# Substitutions in a minibinder against a bacterial HhH-GPD domain protein

The binder covered a mostly helical surface of a bacterial HhH-GPD domain-containing protein. A phenylalanine and a tyrosine lay at either end of this patch, with lysines, asparagines, a glutamine and a serine between them. Every structure and every effect on binding described here was computed, and none was measured.

Target sequence: MWIPPKSPYDLLQERYWPNDWKILIVCLMLNQTSRKQVEPMIERFFDKWPTASDAAFADEEEMREVVKSLGMYNRRVKTIKNMSNQYLSGFENAKELYGCGKYADDAYRIFMKGDWQDVEPNDQALNKYHDWLKEENNVSV

Starting binder, 67 residues in three helices: NEEAEYFRKRSEEYAGLSPEEKEEYGRKNLEAHTEMMIRMMRRDGDPEEDIAKMEKLLEKLKAARKQ

Predicted starting complex, target first:
Amino acid sequence: MWIPPKSPYDLLQERYWPNDWKILIVCLMLNQTSRKQVEPMIERFFDKWPTASDAAFADEEEMREVVKSLGMYNRRVKTIKNMSNQYLSGFENAKELYGCGKYADDAYRIFMKGDWQDVEPNDQALNKYHDWLKEENNVSV
Amino acid sequence: NEEAEYFRKRSEEYAGLSPEEKEEYGRKNLEAHTEMMIRMMRRDGDPEEDIAKMEKLLEKLKAARKQ
């Protein structure tokens, strides 16, 4: 079983391992936002909708109010619900999921699949984690 | 509209369920829910590549049901 190590950067994704759906939600929330915006609200989101089923069948107005501080909240609600519905049916690669592109796929490979060696992140925070991980595995002492 | 009313009704039904019932509800309703999501995405003018992801999912669900 792959266990991603805790890094000095304490990425939000690190906090939710081994829950892959929550890691994917974090990735969706971080789209066109900042950690400073997401961190204050993400726990409230998961308190209301702790599972993919809860999010897929959530009341749209209630969810809109929780994600409103991130902007683009109508689009975010649609994306979260569609991704969660797709997640419930199963998937092989995160890129198959609605709203999930390279960023979410890179995070999924690093934190869930453990095939991080071939991942080349464009995201600054994810790249810092990846570079740190390489150094941790190349140290021979 | 019809899609919004569908999802609102499903949300109300779901909220009244126990944790075990919620899991079963999701499994039983996933195909129909996916079909309605695709209708909503087409109505909203979502990118065709995103709709195709959902249609691929729907085909997988239909195939599994036939078994």

Each trial modified the running best, initially the starting design, and was compared with it. All substitutions were in the binder.

## Trial 1: D50→W

D50, in binder helix 3, rested against target Y98. Replacing it with tryptophan was predicted to leave binding about the same, and the substitution was not kept. W50 touched target Y98 and G99, so there seemed to be room for a large ring but little reward for it.

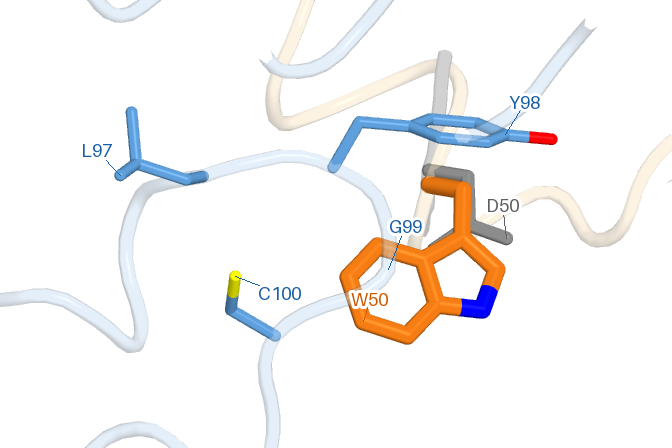
D50→W near target Y98 and G99, with the old side chain gray, the new one orange and target residues blue. The close-ups each come from a single predicted structure, whose polar contacts are dashed; the discussion ignores those that don't recur across predictions.

## Trial 2: L30→F and D50→N

Binder L30, in helix 2, lay against target L88 and S89, while binder D50 met target Y98. The pair was predicted to diminish binding and was dropped. No reliable bound structure emerged, leaving open whether the added bulk or the lost charge mattered.

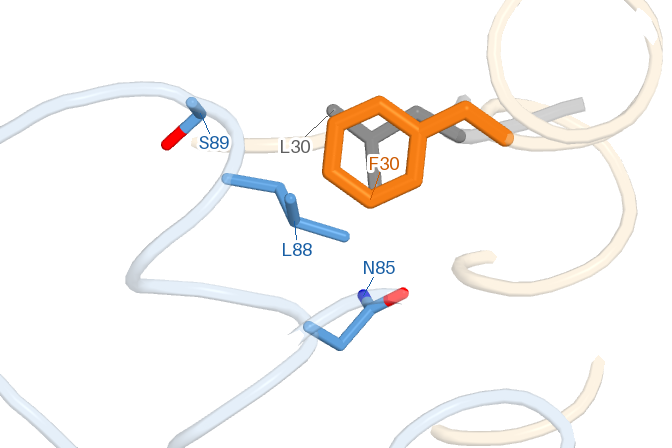
L30→F beside target N85, L88 and S89.

## Trial 3: M41→P

M41, late in binder helix 2, packed against target Y98. Proline here was predicted to diminish binding greatly, and methionine stayed. The variant could not be placed with confidence. Proline lacks the backbone NH needed for helical hydrogen bonding, so it may have distorted the helix as well as shortening the reach toward the tyrosine.

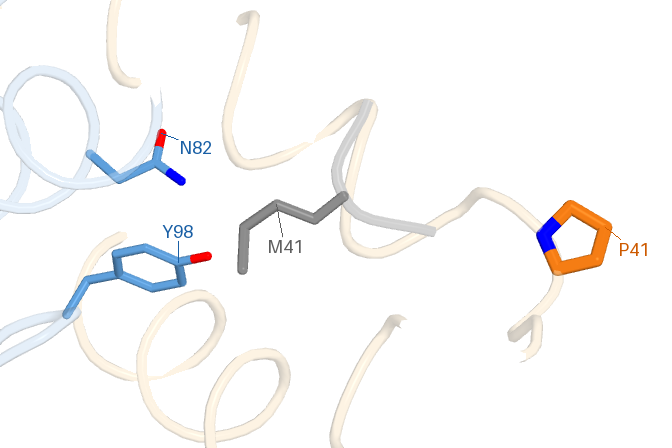
M41→P near target N82 and Y98, with the variant overlaid on the earlier design's pose.

## Trial 4: Y25→V

Binder Y25, in helix 2, leaned on target F57. Valine was predicted to diminish binding and was set aside. The modelled complex was uncertain, but a short, branched side chain plausibly covered the phenylalanine less well than a ring.

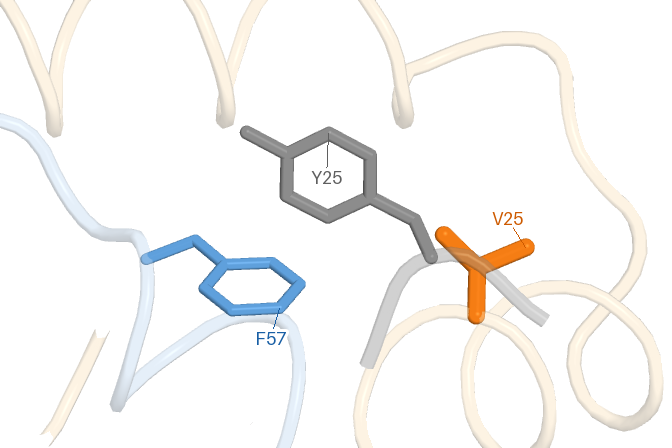
Y25→V next to target F57.

## Trial 5: Y14→F and L57→K

Y14, in binder helix 1, packed against target S53, D54 and F57 and hydrogen-bonded to both the side chain and backbone of D54. L57, in binder helix 3, touched target Q86 and S89. Together the substitutions were predicted to diminish binding, so neither was kept. With no dependable pose, either the missing tyrosine hydroxyl or the long, charged lysine could have been responsible.

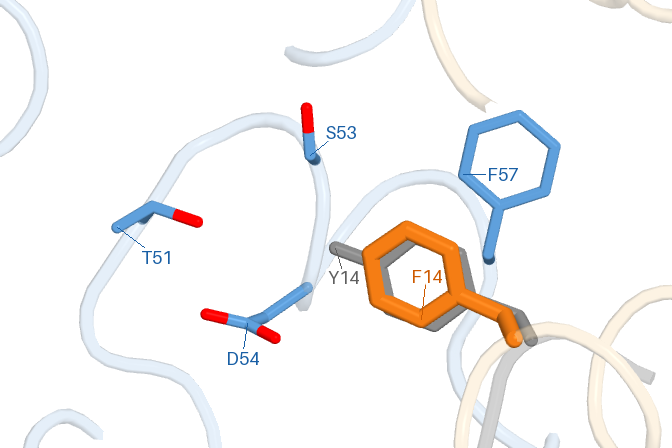
Y14→F among target S53, D54 and F57.

## Trial 6: S11→E and M37→F

Binder S11, in helix 1, hydrogen-bonded to the backbone of target F57 and D59. Binder M37, in helix 2, lay across target K81, N82 and N85. Binding was predicted to diminish, and the running best stood. The placement was unresolved. Glutamate may have been repelled by target D59 and E60, or the rigid ring may have fitted less well than methionine.

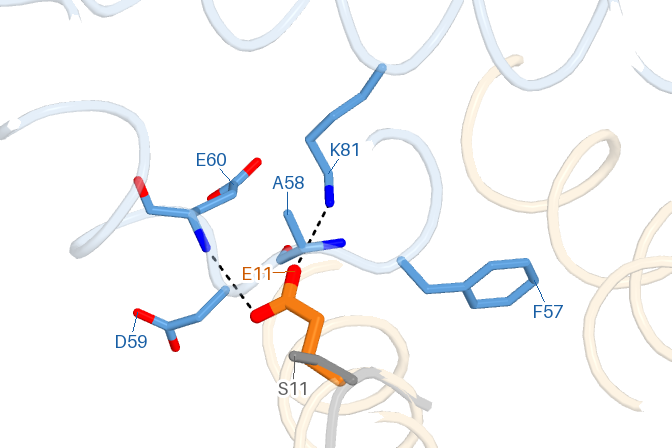
S11→E near target F57, D59 and E60.

## Trial 7: F7→W and M37→H

F7, in binder helix 1, only grazed target E60, whereas binder M37 contacted target K81, N82 and N85. This combination was predicted to diminish binding severely and was discarded. It gave no trustworthy complex. A ring at position 37 was again a suspect, though again it had not been tested alone.

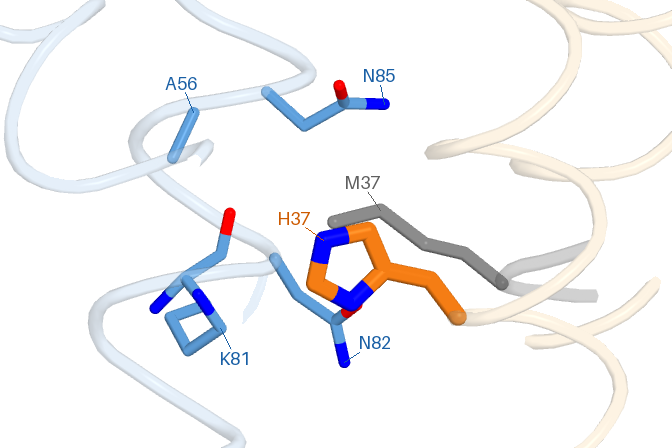
M37→H beside target K81, N82 and N85.

## Trial 8: Y25→M and D44→V

Binder Y25 contacted target F57, and D44, at the end of binder helix 2, formed a salt bridge with target K78. These substitutions were predicted to diminish binding sharply and went no further. The pose was uncertain. Removing a ring and a charge may have loosened both ends of the interface at once.

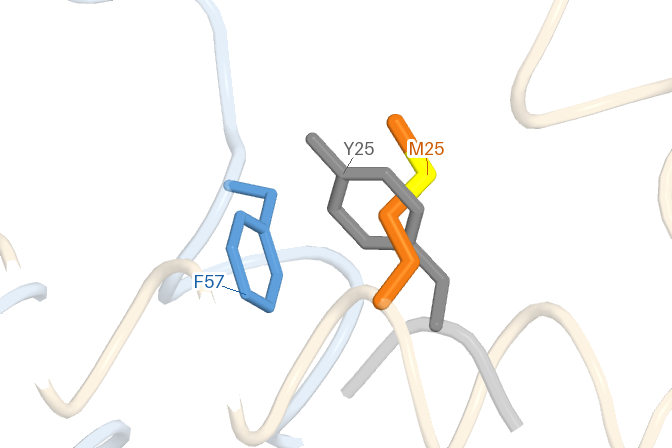
Y25→M near target F57, with the variant laid onto the earlier design's pose.

## Trial 9: K22→T and K53→R

K22, early in binder helix 2, brushed target D54. Binder K53, in helix 3, hydrogen-bonded to the backbone of target K95 and rested on E96. The pair was predicted to diminish binding substantially, and both lysines remained. No convincing structure was available to explain this, although threonine would have removed a positive charge near the target's aspartate.

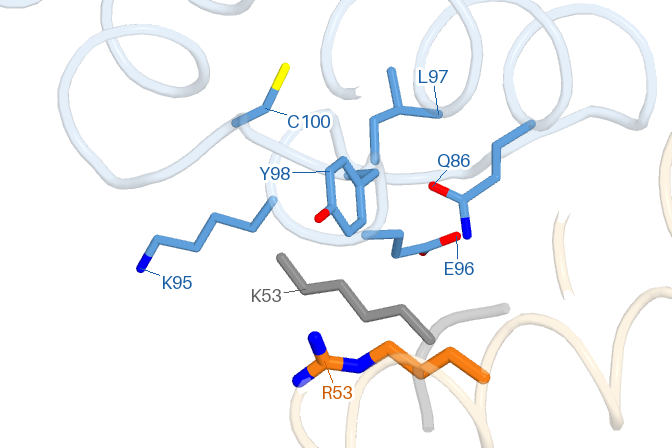
K53→R near target Q86, K95 and E96.

## Trial 10: L30→F and M54→L

Binder L30 touched target L88 and S89, and M54, in binder helix 3, lay against target Q86. The variant was predicted to diminish binding and was passed over. Its pose was unreliable, but sharing L30→F with trial 2 cast some suspicion on that substitution.

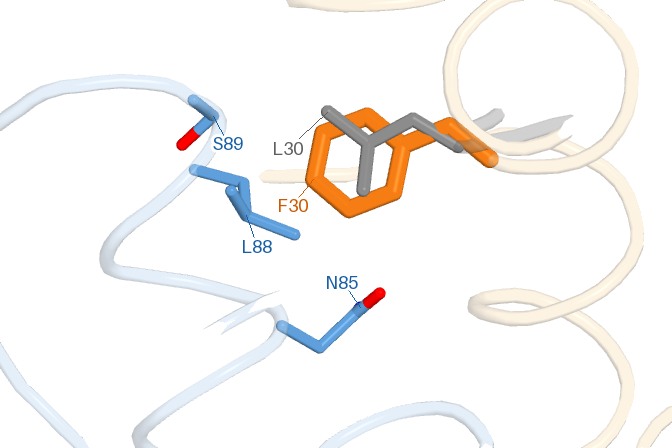
L30→F with target N85, L88 and S89.

## Trial 11: L57→S

Binder L57 held a hydrophobic side chain against two polar target residues, Q86 and S89. Serine was predicted to boost binding greatly, and this design became the running best.

Binder S57 hydrogen-bonded to target Q86. Elsewhere, binder H33 gained a hydrogen bond to target N85, binder N29 met target F57, and binder S11 packed against target D59, while binder L30 lost touch with target S89. A small hydroxyl probably suited this polar spot better than leucine and may have let the helices settle differently. The long lysine in trial 5 would not have offered the same fit.

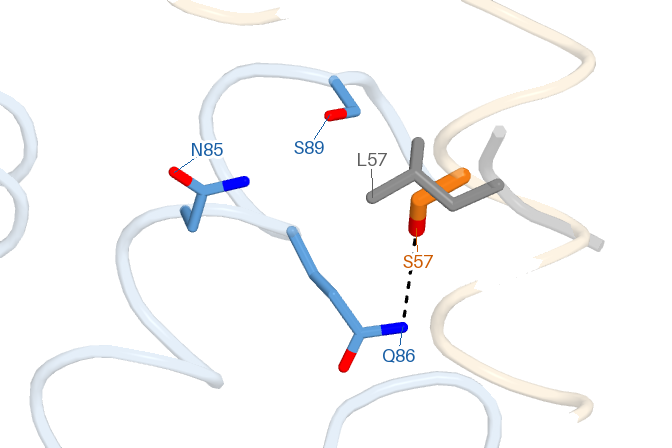
L57→S beside target N85, Q86 and S89.

## Trial 12: Y25→H and G26→T

In binder helix 2, Y25 packed against target F57, which the neighbouring G26 scarcely reached. The two substitutions were predicted to boost binding and joined S57 in the new running best.

Binder H25 kept a ring against target F57, while binder T26 packed on target S53 and F57 and hydrogen-bonded to S53. Binder R10 also reached target F57. Binder S11 traded its packing on target D59 for hydrogen bonds to the backbone of F57 and D59, and binder Y14 lost a hydrogen bond to target S53. Threonine plausibly filled space left by glycine, but neither substitution was tested separately.

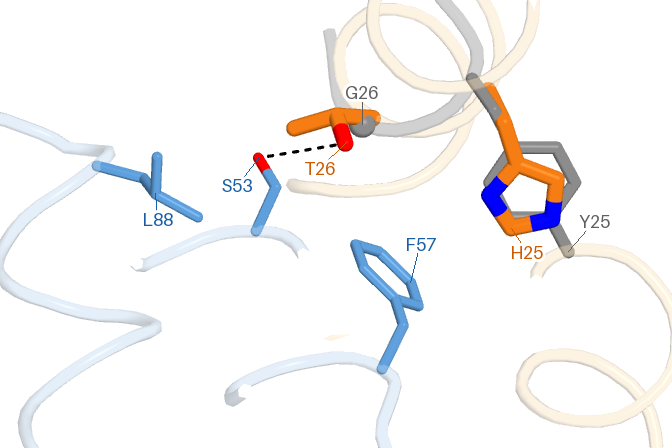
Y25→H and G26→T near target S53, F57 and L88.

## Trial 13: S11→A

Binder S11 was hydrogen-bonded to the backbone of target F57 and D59. With alanine, predicted binding hardly moved, and serine was retained. A11 only skimmed target F57, A58 and D59, suggesting that those hydrogen bonds contributed little overall.

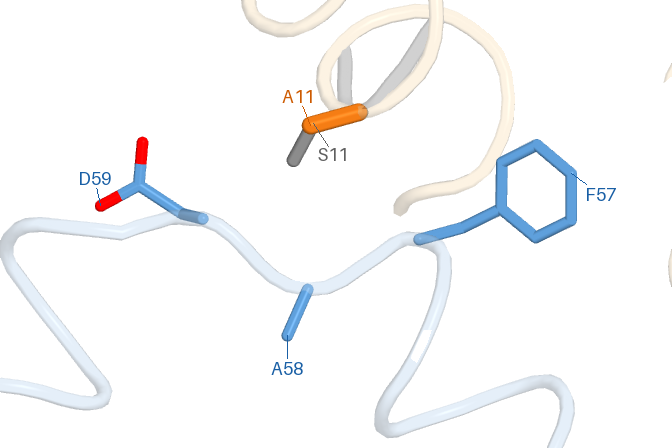
S11→A near target F57, A58 and D59.

## Trial 14: M37→L

Binder M37 spanned target K81, N82 and N85. Leucine was predicted to make no real difference to binding and was not adopted. L37 kept only the contact with target N85, so a nonpolar, non-aromatic side chain seemed sufficient even without methionine's reach.

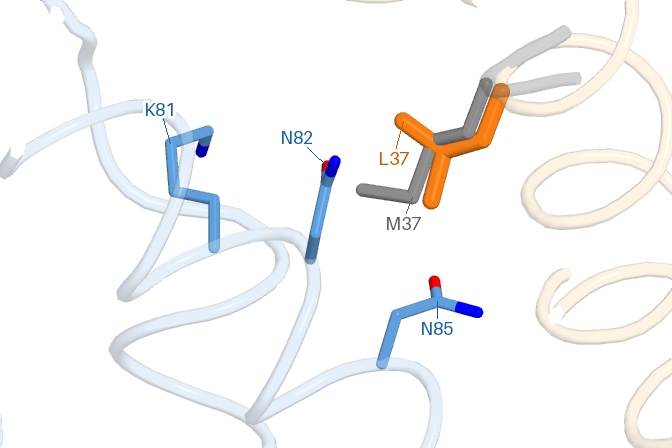
M37→L beside target K81, N82 and N85.

## Trial 15: K53→R

In the running best, binder K53 made a backbone hydrogen bond with target Q86 and also bonded to the backbone of target K95. Arginine left predicted binding essentially unchanged, so lysine stayed. R53 kept the Q86 bond, lost the K95 bond and packed against target E96. This tolerance pointed toward K22→T as the difficulty in trial 9, though the binder had changed since then.

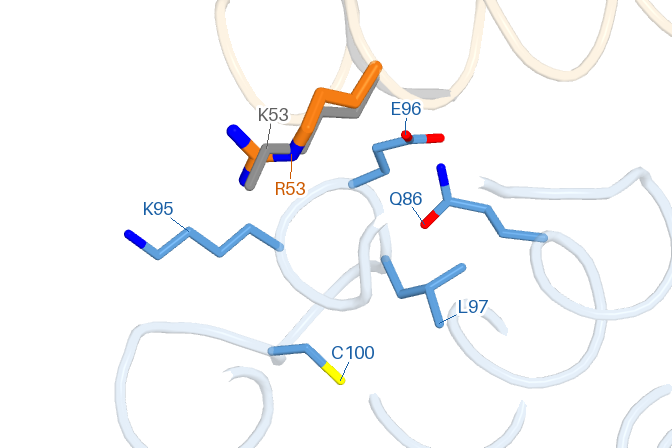
K53→R with target Q86, K95 and E96.

## Trial 16: Y14→T and K53→Y

Binder Y14 covered target S53, D54 and F57 and hydrogen-bonded to D54, while binder K53 bonded to target Q86 and K95. The pair was predicted to diminish binding steeply and was rejected. No credible pose was obtained. Losing the tyrosine's broad contact, or the positive charge near target E96, could have accounted for the drop.

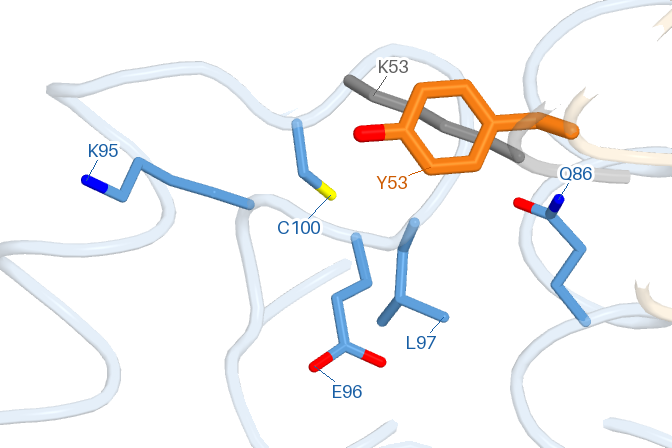
K53→Y near target Q86, K95 and E96.

## Trial 17: L30→F

Binder L30 now packed against target L88 alone. Phenylalanine by itself was predicted to diminish binding, and leucine was kept. F30 touched both target L88 and S89, so the contacts did not explain the loss. The ring may have been too bulky, which would also fit trials 2 and 10.

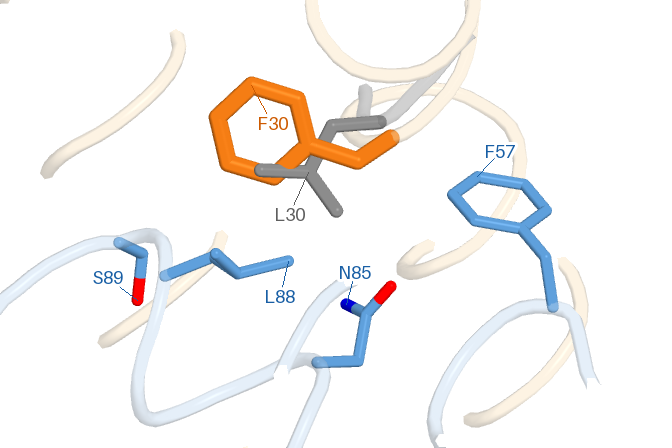
L30→F among target F57, N85, L88 and S89.

## Trial 18: S11→A and R39→I

Binder S11 bonded to the backbone of target F57 and D59, while R39, in binder helix 2, had no consistent target contact. Binding was predicted to stay much as it was, and neither substitution was carried forward. A11 again just grazed target F57, A58 and D59, and I39 found no lasting partner, suggesting that both changes were peripheral.

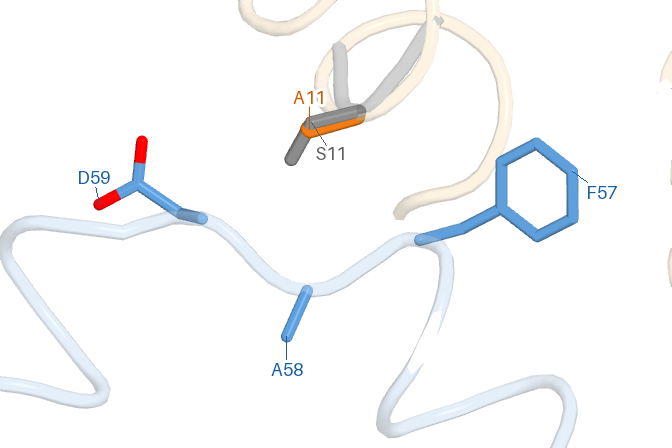
S11→A with target F57, A58 and D59.

## The final design

The best design came from trial 12 and carried Y25→H, G26→T and L57→S. It was predicted to bind far better than the start, and its interface was modelled with confidence.

Final sequence: NEEAEYFRKRSEEYAGLSPEEKEEHTRKNLEAHTEMMIRMMRRDGDPEEDIAKMEKSLEKLKAARKQ

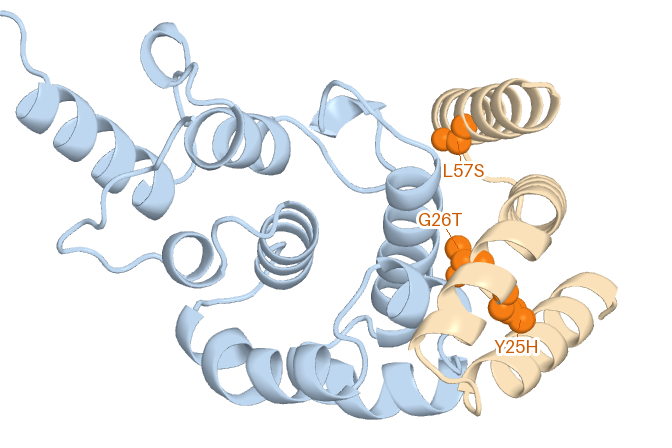
The whole final complex, with the target pale blue, the binder pale orange and side chains that differ from the start as orange spheres.

## What this target wants from a binder

The predictions favored surrounding target F57, chiefly with binder Y14, H25, T26 and H33. They favored tyrosine at 14, which also hydrogen-bonded to target D54, and a ring at 25 paired with threonine at 26 to engage target S53. The clearest single preference was for a small hydroxyl at binder position 57, facing target Q86.

In the middle of the patch, the models favored leucine at binder position 30 against target L88 and accepted methionine or leucine at 37. Binder H33 and T34 supplied hydrogen bonds to target N85, and binder M41 covered target Y98. Salt bridges ringed the final model: binder K22 with target D54, binder D44 and D46 with target K78, and binder K60 with target E96. None was tested alone. Binder position 11 tolerated alanine, 50 tolerated tryptophan and 53 tolerated arginine.

The predictions argued against phenylalanine at binder position 30, valine at 25 and proline at 41. More tentatively, because the evidence came from paired substitutions, they disfavored rings at 37 and replacing binder Y14, K22 or D44.